Biochemist: A tryptophan stands out at one end of a greasy, mostly helical patch on our target, a Cupin 2 conserved barrel domain protein.

The target's sequence is: MAKQNEQIQNKVTGEKITWLKTAANTNGAFLQFKMTLAPGGYLPVKHLHPNQQEQFTVKKGLFKVESGKQERFLKPGDSITIEKGKPHRFWNALPNEETELEVKFTPALNTEVFLEQFFGLSNDDKTKADGTPAFLQLMSMANTYEIYVAGPPLWLQKVMGVVLGGIGRLLGYKKYYKKYSSLS

The starting design, a 68-residue minibinder, is: MARLSSKTYEAYQRVKREYPAIRKALEEAGIDPDEAAEELVAMFVWMMGDEDEKFEEVLEILKEALGL

Predicted starting complex, target first:
Amino acid sequence: MAKQNEQIQNKVTGEKITWLKTAANTNGAFLQFKMTLAPGGYLPVKHLHPNQQEQFTVKKGLFKVESGKQERFLKPGDSITIEKGKPHRFWNALPNEETELEVKFTPALNTEVFLEQFFGLSNDDKTKADGTPAFLQLMSMANTYEIYVAGPPLWLQKVMGVVLGGIGRLLGYKKYYKKYSSLS
Amino acid sequence: MARLSSKTYEAYQRVKREYPAIRKALEEAGIDPDEAAEELVAMFVWMMGDEDEKFEEVLEILKEALGL
């Protein structure tokens, strides 16, 4: 369970998250956390959130973000808002230094749980080398957390989440692992 | 379904049981369910190609349960 001021770390990507305002803190209105990107670090998958707005505010370093067809470089004090359903991908643009962001999802949904599950899988060596879980693992999670990849139409991904997610869960790919999000 | 493990056969039965509701939802949304099934399989083939053992079992489930 995410708790204010606690930190999680992804050993594969080097990402760190420190919770600032959890869904419980805001009654679901938003989720806010600090994210540290390792030198040269990036998320490998362009993705979208159909029911959430996502705001990045740069605190330190240099942040590169691709949103739709545009690339932008953001420096400390700059921010960008990714509208609902807009595909995006991001990088730490510095090869030798960390970049720090504040990230805000509005509404919160279950995104903090997804992040705990995602980091937990990486820390258990249950992802590909780039930190991406296996395909059936992703299909088992997509509809629950409402996070999808860029490319395929959203309606197709929802059907895949039902059909392939159902198969995945019977083959051992859970949408939720208690050990990654249980109270300590 | 020629030769399936017991877990794979359970997956097949679940998909076969749930698919009629999915077809109805697609039809209500104006989407041809048979074309959607073909697109689902094509996307699965494209995205899961590096997991060969599970790939063949899951592909068989999809073809049989979705009527392809």

How should I read the results for its mutants?

Structural biologist: Every structure and binding outcome here is computed, not measured. Each mutant is compared with the parent, meaning the best design so far.

Biochemist: In the binder's first helix, A11 rests against target I167 and L170. What does A11F do?

Structural biologist: That mutant is expected to be a much weaker binder. It has no reliably predicted placement on the target, though the ring is probably too large for the alanine's space.

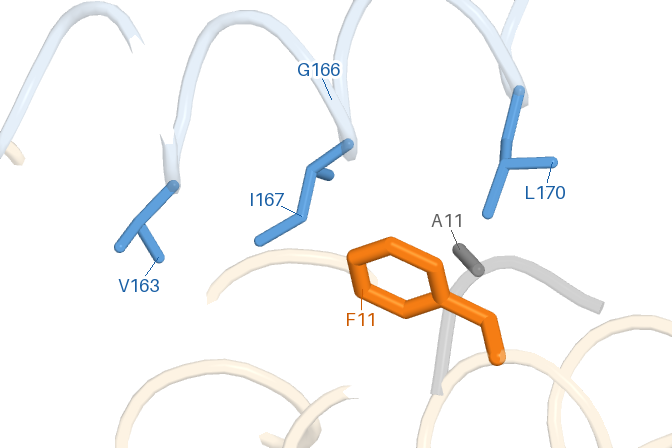
A11F near target V163, G166, I167 and L170, with the old side chain gray, the new one orange and target residues blue. These views use one predicted model apiece and draw its polar contacts as dashes; the text goes by what most predictions agree on, which may be fewer bonds.

Biochemist: E39, in the binder's second helix, lies against target L156. How about E39L?

Structural biologist: A weaker binder is expected. Leucine seems a natural partner for L156, but the modelled complex is too uncertain to explain the loss.

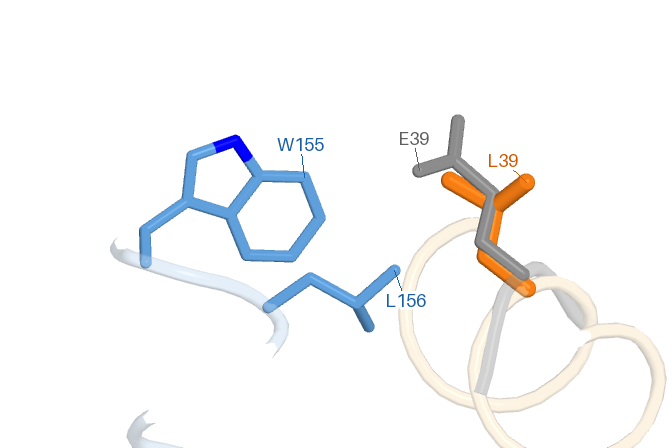
E39L beside target W155 and L156.

Biochemist: D50G changes a binder loop residue that makes no consistent contact with the target. What happens?

Structural biologist: It is expected to be a weaker binder, and its docking is unclear. Glycine may make the loop too flexible to hold the neighboring helices in place.

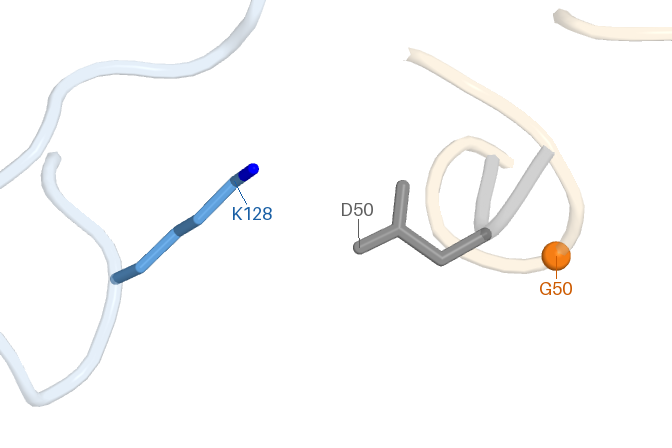
D50G shown with target K128.

Biochemist: Back in the first helix, binder T8 only grazes target L171. And T8A?

Structural biologist: This is expected to be a stronger binder, so it becomes the parent. Alanine still just grazes L171, while binder E10 gains contact with target L170 and binder I22 loses target V162. A smaller side chain may let the helix settle more comfortably.

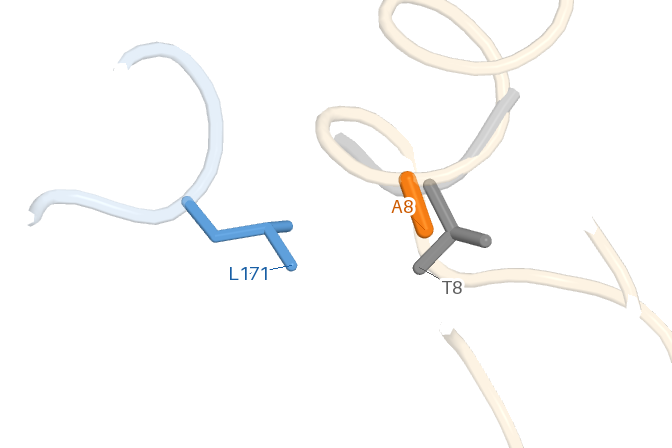
T8A beside target L171.

Biochemist: F44, in the binder's second helix, meets target F135 and L164. What comes of F44T?

Structural biologist: We expect a stronger binder, and the mutation is carried forward with T8A. Threonine touches both residues only lightly. Binder V58 shifts from target I167 to L136, and binder L40 loses target V159. Perhaps the ring crowds the interface, and removing it allows a better fit.

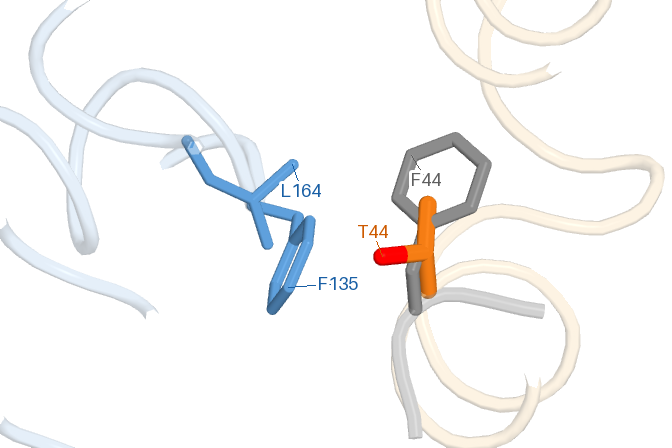
F44T with target F135 and L164.

Biochemist: What about A11V, at the alanine facing target I167 and L170?

Structural biologist: The expectation is a far weaker binder. Valine keeps I167 but loses L170, although binder I22 and E39 pick up target V162 and W155, respectively. Together with A11F, this suggests room for little more than a methyl group.

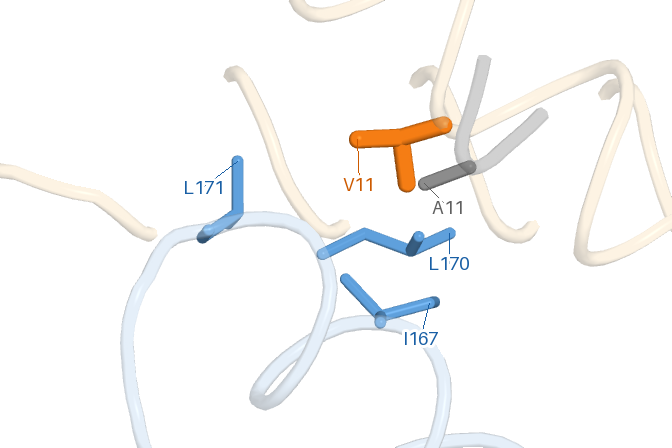
A11V among target I167, L170 and L171.

Biochemist: Binder L26, in the first helix, leans on the target's tryptophan, W155. How does L26V fare?

Structural biologist: It is expected to be a stronger binder and joins T8A/F44T in the parent. Valine leaves W155 and just brushes target V159. The shorter side chain may ease crowding by the tryptophan, but the contacts alone don't explain the gain.

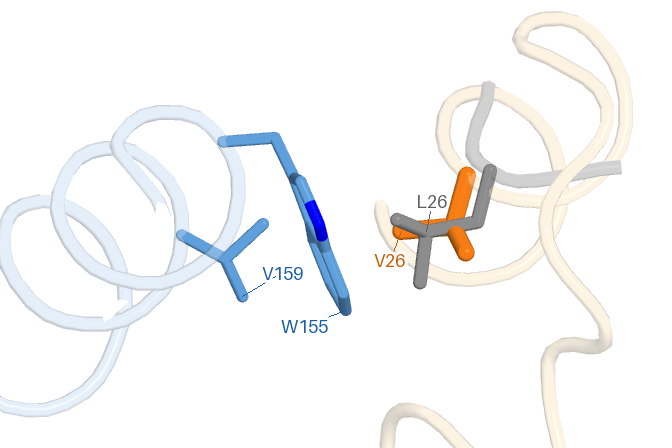
L26V near target W155 and V159.

Biochemist: L40, in the binder's second helix, now touches target M160 and V163. What does L40F give?

Structural biologist: An expected weaker binder. The ring keeps both and adds target L156, V159 and L164, but binder A36, K54 and L62 lose target W155, L171 and I167, respectively. Its bulk probably pries other parts of the interface apart.

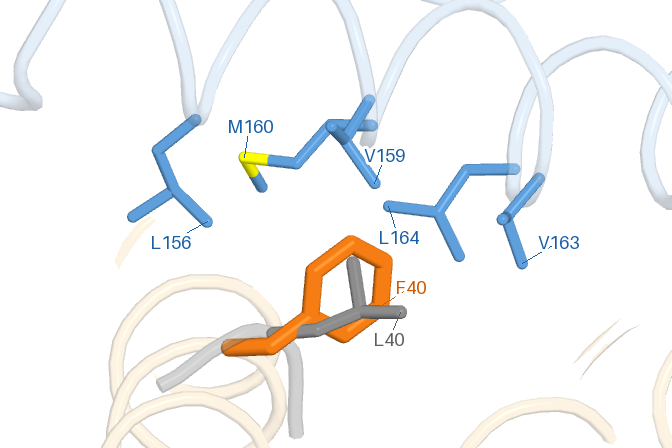
L40F amid target L156, V159, M160, V163 and L164.

Biochemist: Further along that helix, binder M48 sits against target F135 and L136. And M48F?

Structural biologist: This mutant is expected to be a weaker binder. Both contacts persist, and binder E51 gains a salt bridge to target K128, but binder T44 loses F135 and binder K54 loses L136. A rigid ring may accommodate its neighbors less well than flexible methionine.

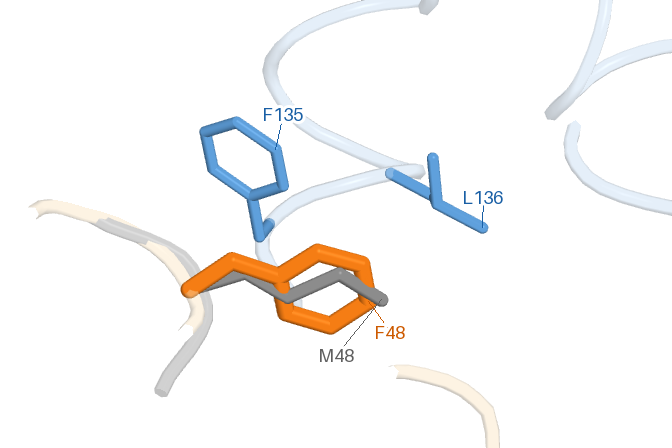
M48F beside target F135 and L136.

Biochemist: Binder M43, also in the second helix, contacts target P152, L156 and M160. What about M43P?

Structural biologist: A much weaker binder is expected, with no dependable bound arrangement. Proline lacks the backbone hydrogen that helical hydrogen bonding needs, so it likely distorts the helix as well as removing methionine's reach.

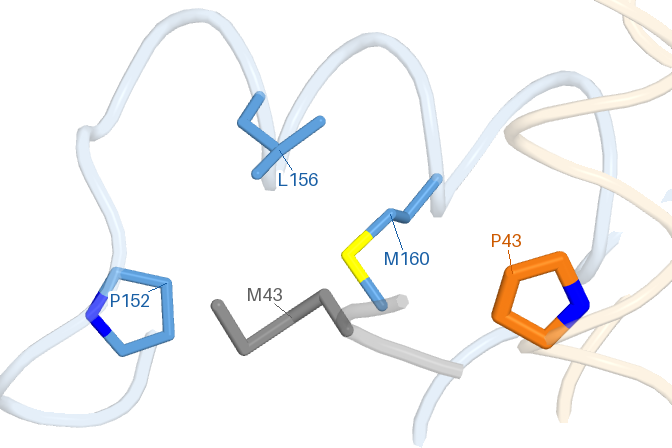
M43P laid onto the parent's pose, with target P152, L156 and M160.

Biochemist: Binder A8 has only a glancing contact with target L171. What happens with A8V?

Structural biologist: It is expected to be a far weaker binder. Valine still only skims L171, while binder I22 gains target V159 and binder T44 loses target F135. Like threonine, valine branches near the backbone and may be too bulky here.

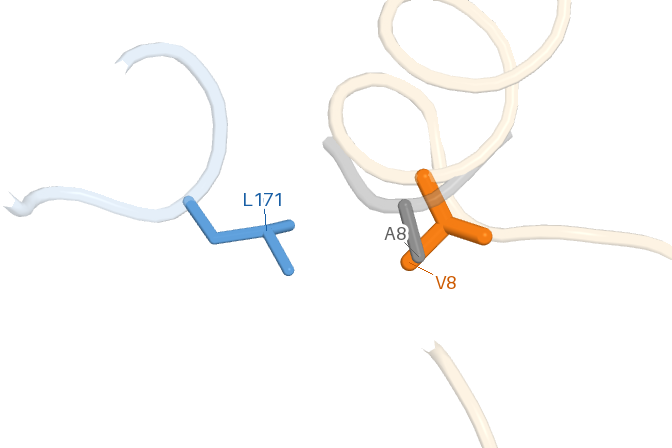
A8V next to target L171.

Biochemist: And A8L, at that same alanine by target L171?

Structural biologist: Here too we expect a much weaker binder. Leucine makes full contact with L171, but binder K54 loses target L136 and Y173, and binder V58 also loses L136. Since leucine suits helices well, size seems the best explanation for alanine outperforming all three larger residues.

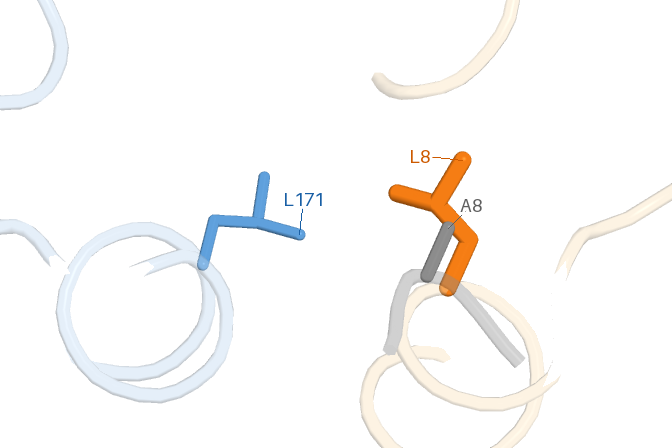
A8L next to target L171.

Biochemist: I22, in the binder's first helix, touches target V162 in this parent. How does I22A do?

Structural biologist: That is expected to be a much weaker binder, and its position on the target is unresolved. Alanine probably leaves a gap in the hydrophobic packing, against the target or within the binder.

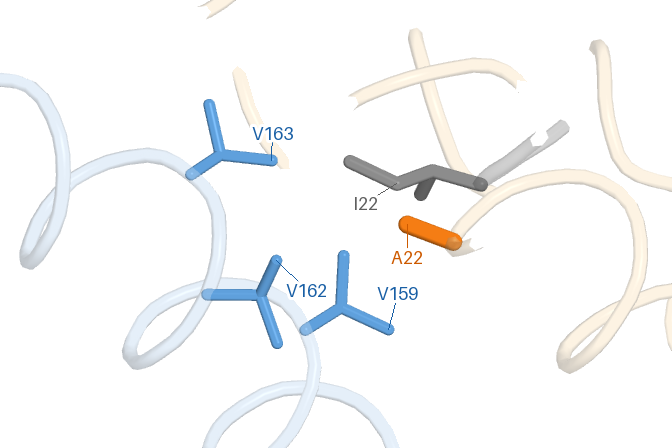
I22A with target V159, V162 and V163.

Biochemist: E10K reverses a charge in the same helix, where binder E10 lies against target L170. Does it matter?

Structural biologist: Predicted binding is about the same, and the parent keeps E10. Lysine makes only faint contact with L170, suggesting that neither this contact nor the sign of the charge matters much.

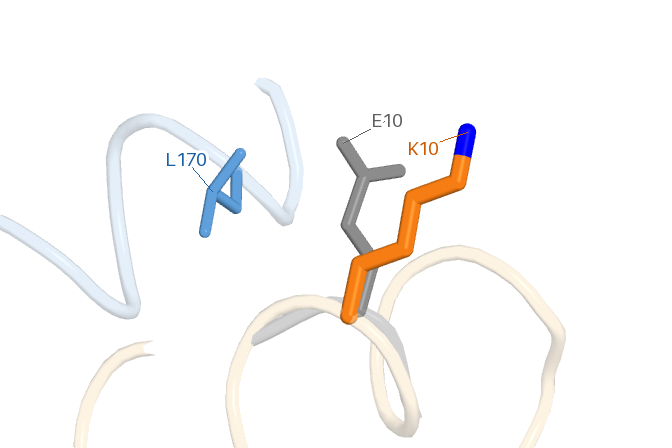
E10K beside target L170.

Biochemist: Returning to binder L40, against target M160 and V163, what does L40Q do?

Structural biologist: The result is expected to be a far weaker binder. Glutamine keeps both contacts, while target V163 trades binder V15 for I22. Burying a polar amide among greasy side chains is probably costly, so leucine seems to offer both suitable size and suitable chemistry.

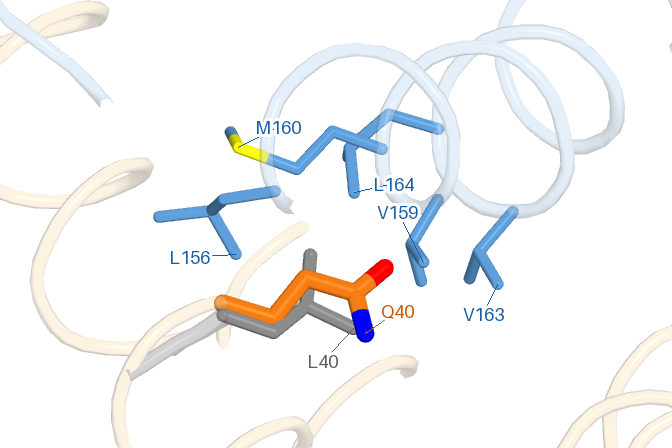
L40Q amid target L156, V159, M160, V163 and L164.

Biochemist: In the current parent, binder T44 sits against target F135 and L164. What if T44F restores the ring?

Structural biologist: We expect a weaker binder. Phenylalanine touches the same pair, but binder K54 and V58 lose target L136, and V58 returns to target I167. That reverses the earlier shift, supporting the idea that a smaller residue here lets the third helix reach L136.

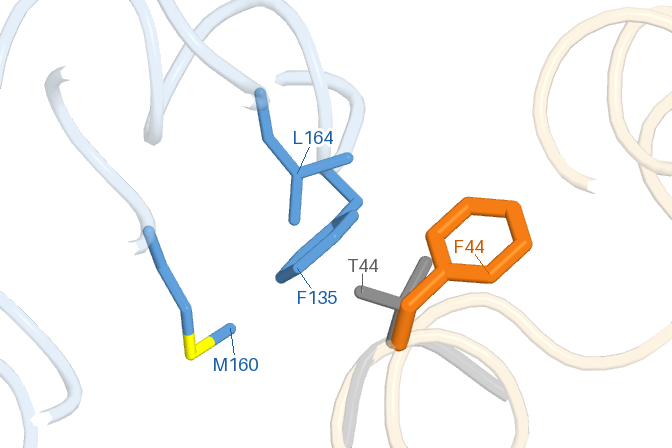
T44F with target F135, M160 and L164.

Biochemist: In that third helix, binder K54 lies along target L136, L171 and Y173. What about K54Q?

Structural biologist: It is expected to be a comparable binder, so K54 stays. Glutamine touches Y173 and hydrogen-bonds to it, but gives up the two leucines. Binder Y19 gains target V163, and binder M48 loses target L136. The gains and losses may cancel.

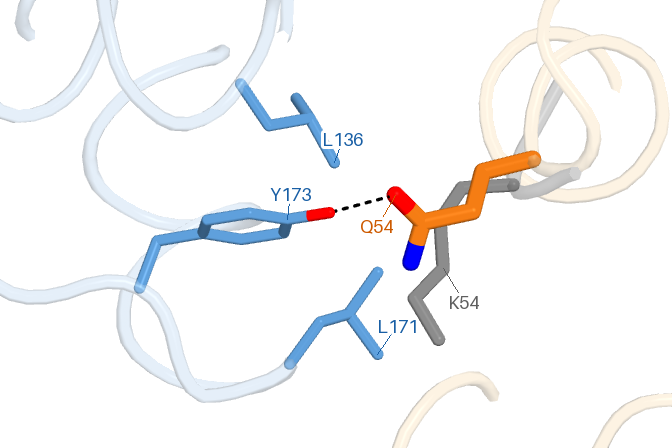
K54Q near target L136, L171 and Y173.

Biochemist: Which design comes out best overall?

Structural biologist: T8A/L26V/F44T, which is expected to be a much stronger binder than the start and has a confidently predicted interface.

Its sequence is: MARLSSKAYEAYQRVKREYPAIRKAVEEAGIDPDEAAEELVAMTVWMMGDEDEKFEEVLEILKEALGL

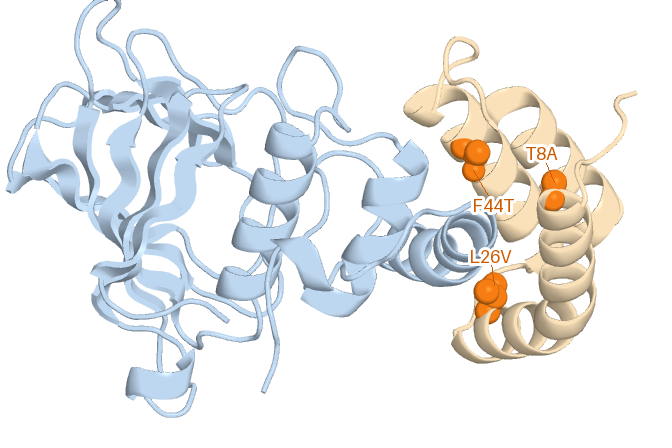
The whole final complex, with the target pale blue, the binder pale orange and the T8A/L26V/F44T side chains as orange spheres.

Biochemist: So what does this target want from a binder?

Structural biologist: The predictions favor a broad hydrophobic face without excess bulk. On the binder's first helix, a tiny A11 and the aliphatic V15 and I22 follow target V162, V163, I167 and L170. Binder I31 and A36 flank target W155. On the second helix, nonpolar L40 and flexible M43 cover the area around target M160, while compact T44 and the methionines M47 and M48 surround target F135. From the third, K54 and V58 reach target L136, and I61 and L62 meet target I167.

They also favor alanine at binder position 8 and valine at 26, and keeping E39 and D50, while positions 10 and 54 tolerate the polar swaps tried. They disfavor larger side chains at 8 or 11, phenylalanine at 40, 44 or 48, a polar amide at 40, proline at 43 and trimming I22 to alanine. In these models, extra contacts at one position count for less than the fit of the whole face.